The target is a bacterial DUF503 domain-containing protein, and the starting design is a helical minibinder of 90 residues.

Target sequence: MIIGVCRMELHLPDRHSLKEKRHAVKSLKDRLRHGFNVSVAEVEAHELWQTAVLAAACVGVDRAYVNGVLDQLLHAVGRERDLELVRSQMEFV

Starting binder: SKEIEKRIAELRKELFEIGVKALGLISPKEKELQNAQLEALIRILFGDLKFLDKAKENVEEVYKKTKNPKLKKYLEQMLKIIEKIKKVAN

A model of the two together, with the target as the first chain:
Amino acid sequence: MIIGVCRMELHLPDRHSLKEKRHAVKSLKDRLRHGFNVSVAEVEAHELWQTAVLAAACVGVDRAYVNGVLDQLLHAVGRERDLELVRSQMEFV
Amino acid sequence: SKEIEKRIAELRKELFEIGVKALGLISPKEKELQNAQLEALIRILFGDLKFLDKAKENVEEVYKKTKNPKLKKYLEQMLKIIEKIKKVAN
């Protein structure tokens, strides 16, 4: 069993309320869960409307598969139009 | 304060290791349980200390839904460690 994880720090410059942030974050989580074989969760609570921290996990039988899934996920997040991926960190556990 | 931080890090590491053993007892067919356990694990690994309450909720969901007694035993150990971390942090 191979478990890969990644942490993503996000900037959402066009959000002007916690409600708008929560909606944008939920929408992103749902798209990532649908588009990739991952579990996704918010891992830091921020009172700032323009900052969110997510993490994703992928479980599989080989490291190349798990790395490929998470790499593709990070590329997709980097292409998101309404947010910026500020920092990312990937590791195998 | 450094001793407290070191103790919390040790407990989080133990918590994570038990959580991985628990994940290994969840069938890939039990996708909801697998997802809940993985969410707990990433919150334990990356989350602020306050996110342990959300990780606890994930673990409790798996505990309530599983019929596997070996898995329940690991999840009970996880819940005990989460409470221990909260006590040390307090």
């Amino acid at each position: 069993m191979i478990i890969g994880v990644c942490r993503m720090e996000l900037h959402l410059p066009d959000r002007h309320s916690l409600k708008e942030k929560r909606h944008a974050v939920k929408s992103l989580k749902d798209r990532l869960r649908h588009g990739f074989n991952v579990s996704v969760a918010e891992v830091e609570a921020h009172e700032l409307w323009q900052t969110a921290v997510l993490a994703a996990a992928c479980v599989g039988v080989d490291r190349a598969y798990v790395n490929g899934v998470l790499d593709q996920l990070l590329h997709a997040v980097g292409r998101e139009r309404d947010l910026e991926l500020v920092r990312s960190q990937m590791e195998f556990v | 304060s450094k001793e407290i931080e070191k103790r919390i890090a040790e407990l989080r590491k133990e918590l994570f290791e038990i959580g991985v053993k628990a994940l290994g007892l969840i069938s890939p067919k039990e996708k909801e349980l697998q997802n809940a356990q993985l969410e707990a694990l990433i919150r334990i690994l990356f989350g602020d200390l306050k996110f342990l309450d959300k990780a606890k909720e994930n673990v409790e969901e798996v505990y309530k839904k599983t019929k596997n007694p070996k898995l329940k035993k690991y999840l009970e150990q996880m819940l005990k460690i989460i409470e221990k971390i909260k006590k040390v942090a307090n």

The site lies mainly on the target's strands, where Ile3, Val5, Ala41, Ala55, Ala57, Val59 and Val93 form a nonpolar surface, with charged residues and the loop around Val43 nearby. The binder's second helix makes most of the contacts, flanked by its first and third. All structures and outcomes here are computed predictions, and real binding may differ. Each variant changes the incumbent, meaning the best binder design so far.

## Variant 1

Q: What does Leu23Met do?

A: Binding is expected to stay about the same. On the first helix, methionine rests against target Met1 and Ile3 just as leucine does, though binder Lys31 loses its hydrogen bond to target Asn37. The starting design remains the incumbent.

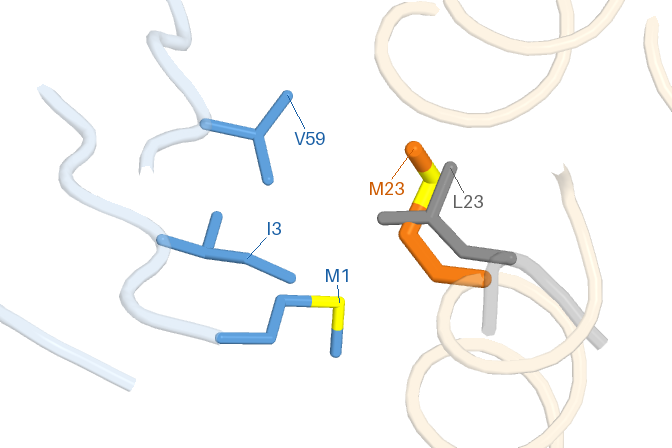
Leu23Met near target Met1, Ile3 and Val59, with the old side chain gray, the new one orange and target residues blue. In every panel, a dashed line is a polar contact in that particular model; only those that persist from model to model count as bonds in the text.

## Variant 2

Q: How do Arg43His and Leu45Ile fare together?

A: The variant is expected to be a much weaker binder. On the second helix, Arg43 sits against target Ala41 and Leu45 against target Val5, but their replacements only graze these partners, perhaps for lack of reach. Binder Glu39 also loses its salt bridge to target Arg33.

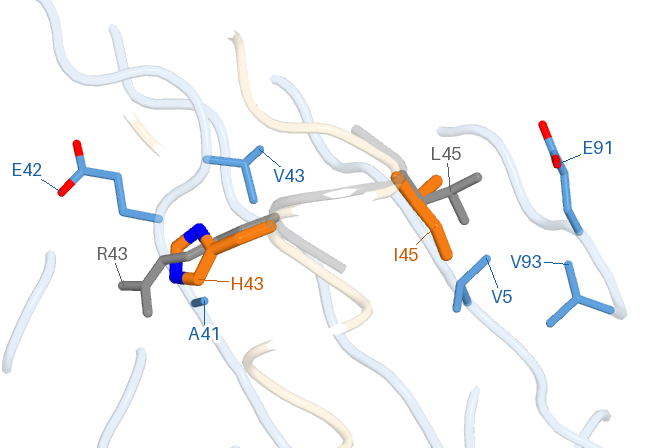
Arg43His and Leu45Ile near target Val5, Ala41, Glu42 and Val43.

## Variant 3

Q: What about Phe16Ile with Glu39Phe?

A: Much weaker binding is expected. The smaller isoleucine on the first helix gives up Phe16's contact with target Val93. On the second helix, Phe39 lies against target Ser39 and Ala41 but cannot replace glutamate's salt bridge to target Arg33. Either substitution could be responsible.

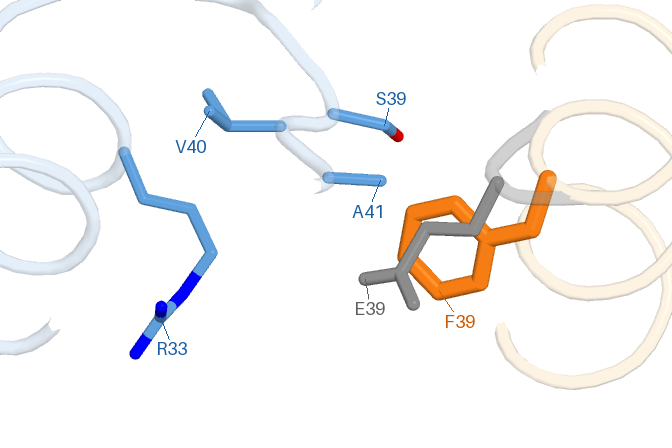
Glu39Phe near target Arg33, Ser39 and Ala41.

## Variant 4

Q: What follows from Phe16Tyr alone?

A: This is expected to make a much weaker binder. The ring still meets target Val93, while binder Ile42 loses target Val40. The added hydroxyl may be unwelcome beside a nonpolar patch, but the contacts hardly explain so large an effect.

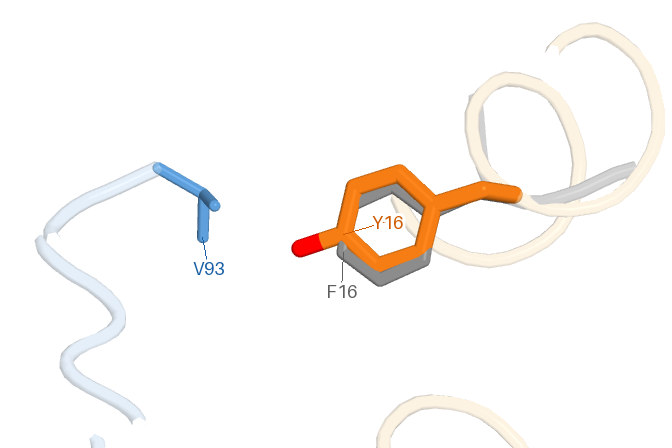
Phe16Tyr beside target Val93.

## Variant 5

Q: What happens with Gly24Val and Phe51Tyr?

A: A much weaker binder is expected, with no reliable placement on the target. In the incumbent, Gly24 on the first helix skims target Met1, and Phe51 on the third covers target Glu42 through Ala45. Valine adds bulk and tyrosine a polar group, but their effects cannot be separated.

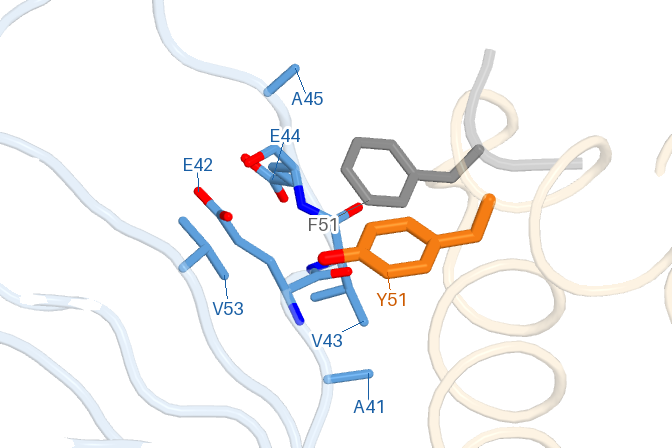
Phe51Tyr laid onto the earlier design's pose, near target Glu42 through Ala45.

## Variant 6

Q: How does Val20Met with Phe51Trp compare?

A: It is expected to be a much weaker binder. Met20 on the first helix keeps valine's contact with target Ile3. Trp51 hydrogen bonds to the backbone of target Val43 and Glu44 but leaves Ala45. Binder Ile42 loses target Val40 and Ala41, and binder Leu45 loses target Val5, suggesting that the added bulk displaces the second helix.

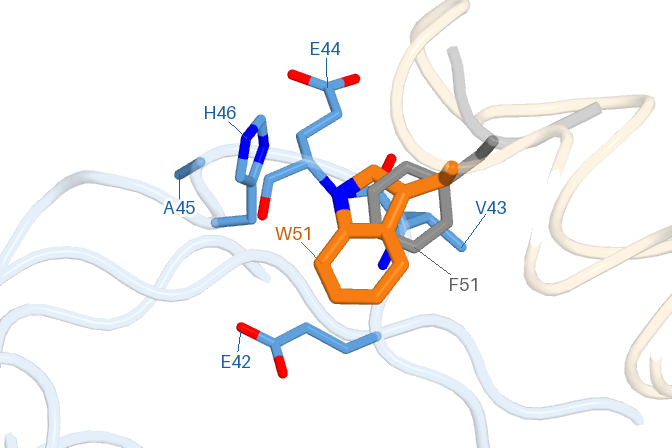
Phe51Trp near target Val43, Glu44 and Ala45.

## Variant 7

Q: What do Asn35Leu and Phe46Arg do?

A: They are expected to give a much weaker binder, whose position on the target is uncertain. Both sit on the second helix. Leucine cannot make Asn35's hydrogen bond to target Ser39. Phe46 nestles among target Val5, Cys6, Arg7, Val43 and Ala55, a largely nonpolar pocket where a second positive charge probably fits poorly.

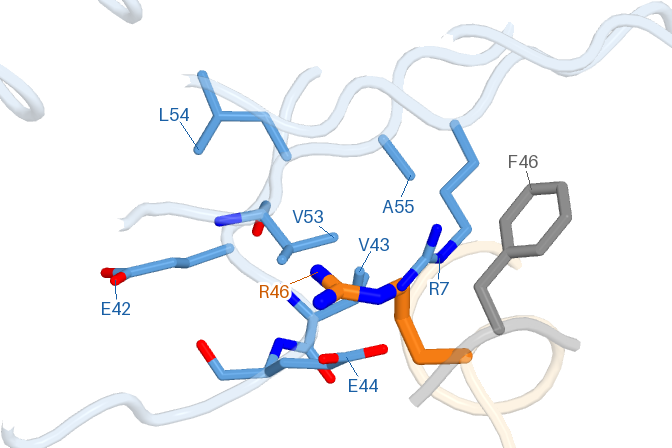
Phe46Arg laid onto the earlier design's pose, near target Arg7, Val43 and Ala55.

## Variant 8

Q: What if Arg43His is paired with Leu45Val?

A: The expectation is a much weaker binder. His43 only brushes target Ala41 and Glu42, the short Val45 no longer holds target Val5, and binder Phe51 loses target Glu42. Both substitutions shorten side chains, and valine is also less suited to a helix than leucine.

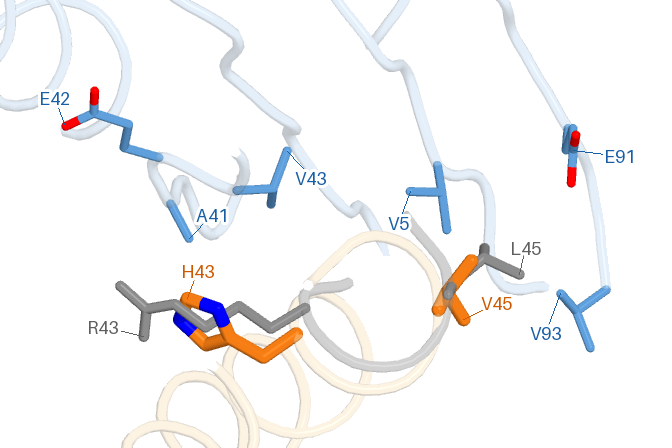
Arg43His and Leu45Val near target Val5, Ala41 and Glu42.

## Variant 9

Q: How do Phe46Tyr and Asp48Pro fare?

A: Expected binding is about unchanged, and the incumbent stays. Tyr46 keeps the pocket contacts and adds a hydrogen bond to target Glu91. In the binder's loop, proline, which has no backbone NH, trades Asp48's backbone hydrogen bond with target Val43 for contact with target Glu44. Binder Phe51 exchanges much of its packing for target His46. Gains and losses may cancel.

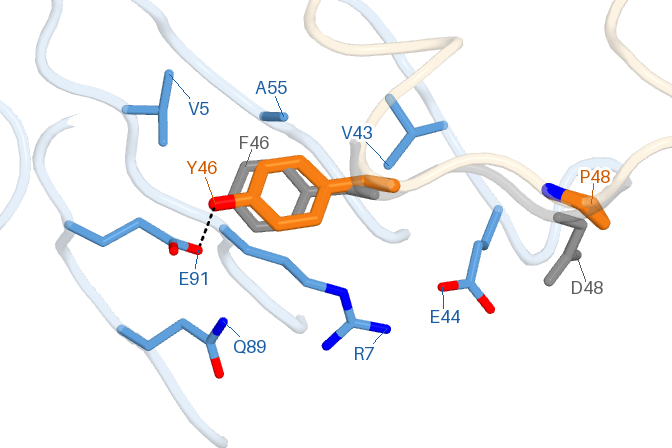
Phe46Tyr and Asp48Pro near target Val43, Glu44 and Glu91.

## Variant 10

Q: What comes of Phe46Val with Phe51Tyr?

A: The pair is expected to make a much weaker binder. Val46 retains only target Val43, probably leaving the pocket underfilled. Tyr51 touches target Val43 and His46 and hydrogen bonds to target Glu47, but gives up Phe51's other partners. Binder Leu38 and Ile42 also lose some packing.

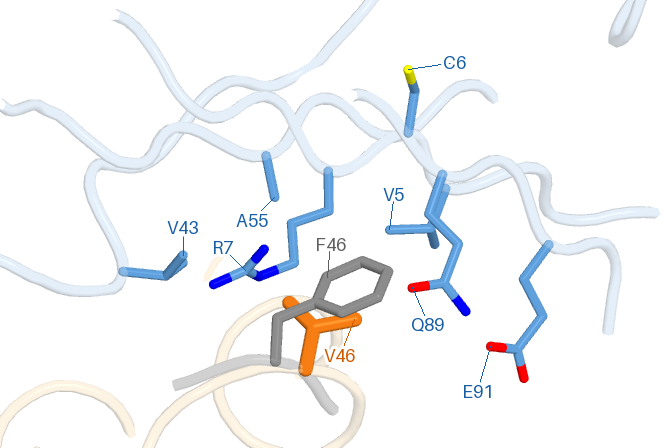
Phe46Val near target Val5, Arg7, Val43 and Ala55.

## Variant 11

Q: What about Val20Ala with Phe46Asn?

A: Binding is expected to be much weaker, and no dependable complex emerges. Alanine offers target Ile3 less surface than valine, while asparagine puts a small polar group in place of the pocket's aromatic ring. Both plausibly cost nonpolar packing.

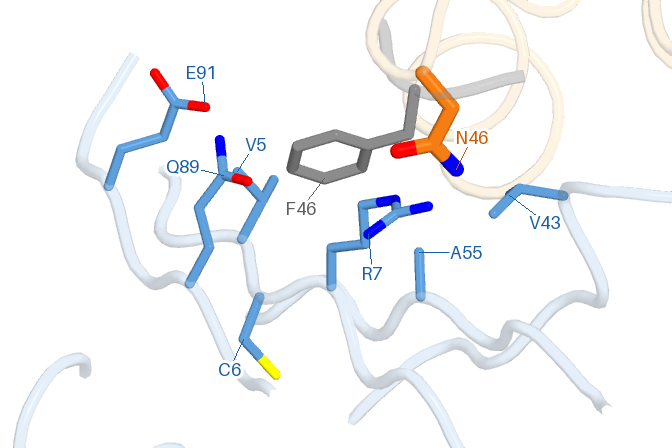
Phe46Asn laid onto the earlier design's pose, near target Val5, Val43 and Ala55.

## Variant 12

Q: What does Leu23Trp do?

A: It is expected to yield a much weaker binder. Tryptophan keeps target Ile3 but trades Met1 for Val59. Binder Ile42 loses target Val40 and Ala41, so the large ring may shift the whole binder. A new salt bridge from binder Lys50 to target Glu47 appears not to compensate.

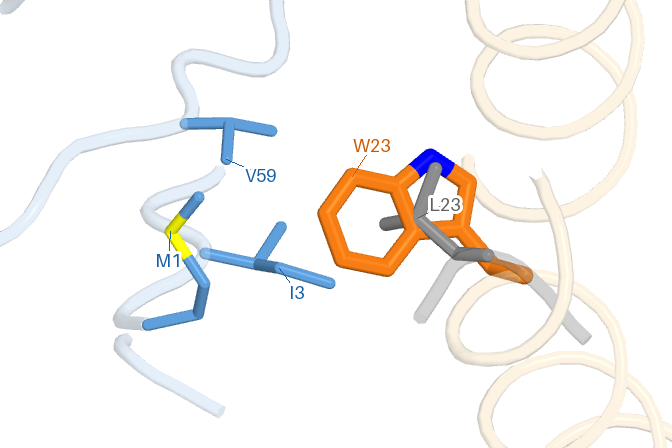
Leu23Trp near target Met1, Ile3 and Val59.

## Variant 13

Q: How does Leu45Ile with Phe51Tyr compare?

A: This variant is expected to be a weaker binder. Ile45 preserves the contact with target Val5. Tyr51 abandons target Glu42 through Ala45 to touch and hydrogen bond with target His46. That move may be the cost, though neither substitution is tested alone.

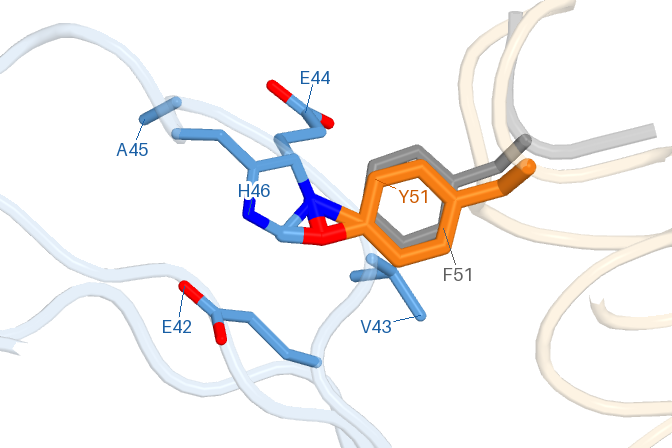
Phe51Tyr near target Glu42 through His46.

## Variant 14

Q: What follows from Leu23Val?

A: The variant is expected to be a stronger binder and becomes the incumbent, carrying Val23 forward. Valine touches target Met1 and Ile3, as leucine does, so the contacts do not explain the gain. A compact side chain may fit best, given that methionine changes little and tryptophan fares badly.

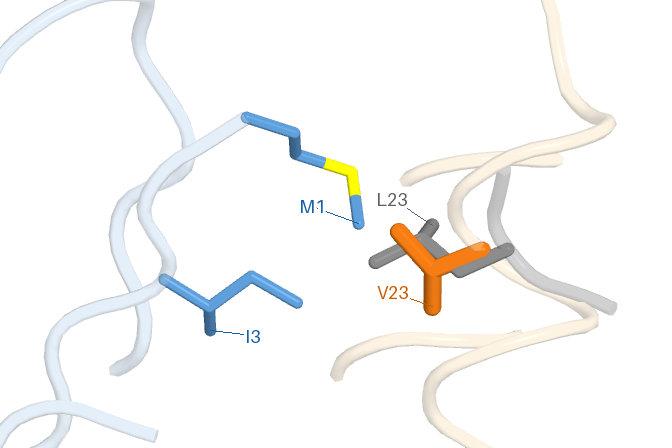
Leu23Val beside target Met1 and Ile3.

## Variant 15

Q: What happens with Lys31Phe?

A: An about equally strong binder is expected, and Lys31 is retained. Phenylalanine drops lysine's hydrogen bond from the second helix to target Asn37 and finds no lasting partner, which suggests that this bond contributes little.

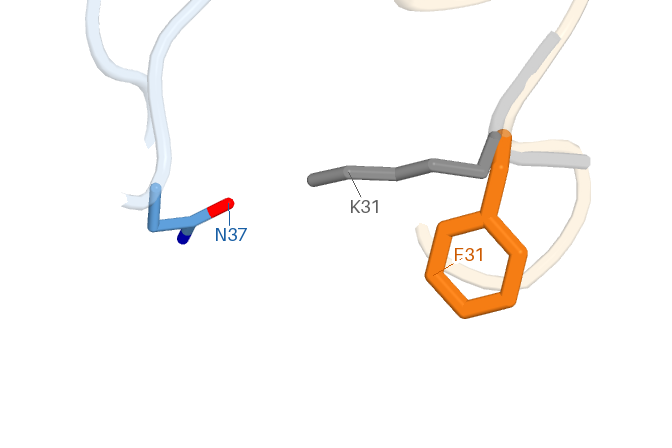
Lys31Phe near target Asn37.

## Variant 16

Q: What do Gly24Val and Phe46Asp do?

A: They are expected to produce a much weaker binder that cannot be placed reliably. Valine may crowd the spot near target Met1, and aspartate would bring a short, charged side chain into Phe46's mostly nonpolar pocket. Either could disrupt the fit.

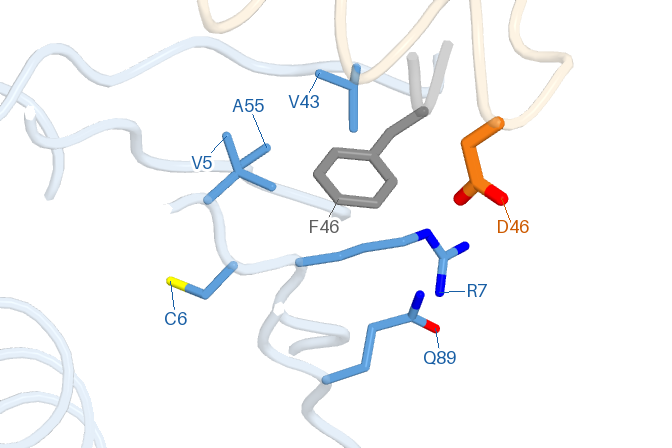
Phe46Asp laid onto the earlier design's pose, near target Val5, Arg7 and Val43.

## Variant 17

Q: How do Leu15Ala and Leu45Lys fare?

A: A stronger binder is expected, and both substitutions join the incumbent. Lys45 keeps leucine's contact with target Val5 and adds packing and a salt bridge with target Glu91, a combination that suits its long carbon chain and charged tip. Position 15, on the first helix, has no steady target partner before or after. Binder Val20 regains target Ile3, and binder Asp48 hydrogen bonds to the backbone of target Ala45, while binder Glu39 loses its salt bridge to target Arg33. Lysine is the likelier cause, but Ala15 may contribute indirectly.

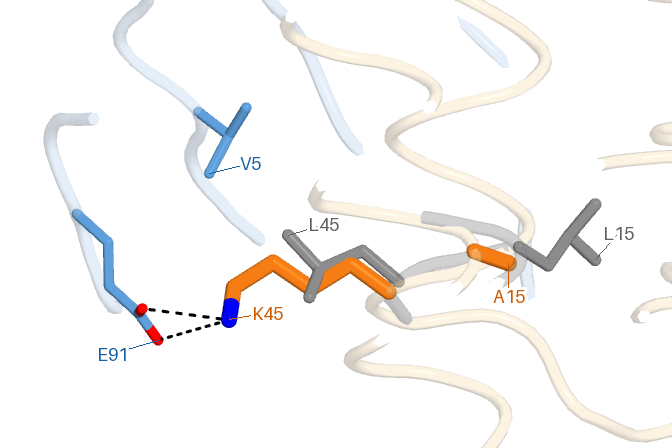
Leu45Lys and Leu15Ala, shown with target Val5 and Glu91.

## Variant 18

Q: What does Phe46Arg do alone?

A: It is expected to make a much weaker binder, so Phe46 stays. Arginine keeps target Arg7 and Val43, loses Val5, Cys6, Ala55 and Gln89, and brings its positive charge close to that of Arg7. Binder Ile42 and Lys45 both lose target Val5. Repulsion and lost packing probably outweigh gains elsewhere, including the restored salt bridge to target Arg33.

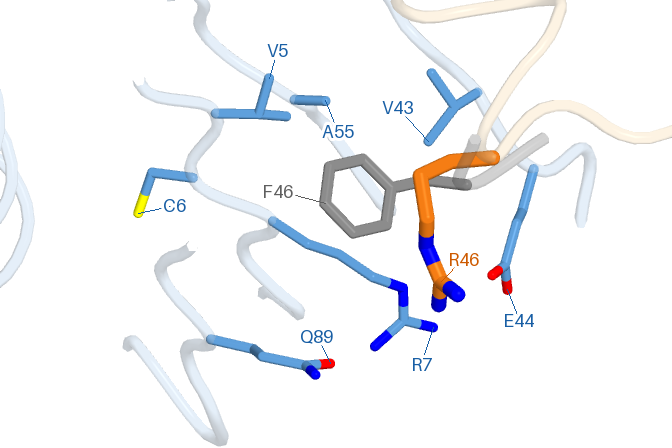
Phe46Arg near target Val5, Arg7, Val43 and Ala55.

## The resulting design

The best design, variant 17, carries Leu15Ala, Leu23Val and Leu45Lys and is expected to be a much stronger binder than the start.

Final sequence: SKEIEKRIAELRKEAFEIGVKAVGLISPKEKELQNAQLEALIRIKFGDLKFLDKAKENVEEVYKKTKNPKLKKYLEQMLKIIEKIKKVAN

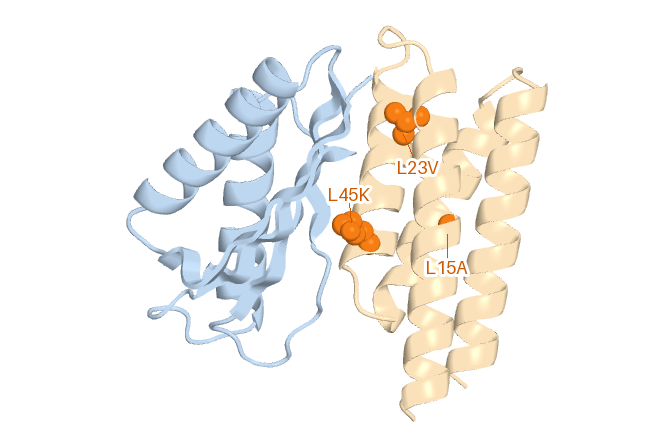
The final complex, with the target pale blue, the binder pale orange and side chains that differ from the start as orange spheres.

The predictions favor a nonpolar core of binder Leu38, Ile42 and Phe46 against the target's strands. Position 46 appears to need an aromatic ring: tyrosine is tolerated alongside Pro48, but every variant with a small or charged residue there fares badly. On the binder's first helix, the favored residues are Phe16 against target Val93 and compact valines at 20 and 23 against target Ile3. At binder position 45, lysine can span nonpolar Val5 and acidic Glu91 of the target.

The predictions also favor keeping binder Gly24, Asn35, Arg43 and Phe51, although these are changed only in pairs. They argue against tyrosine at 16, tryptophan at 23, positive charge at 46 beside target Arg7, and new polar contacts that come at the expense of the central packing.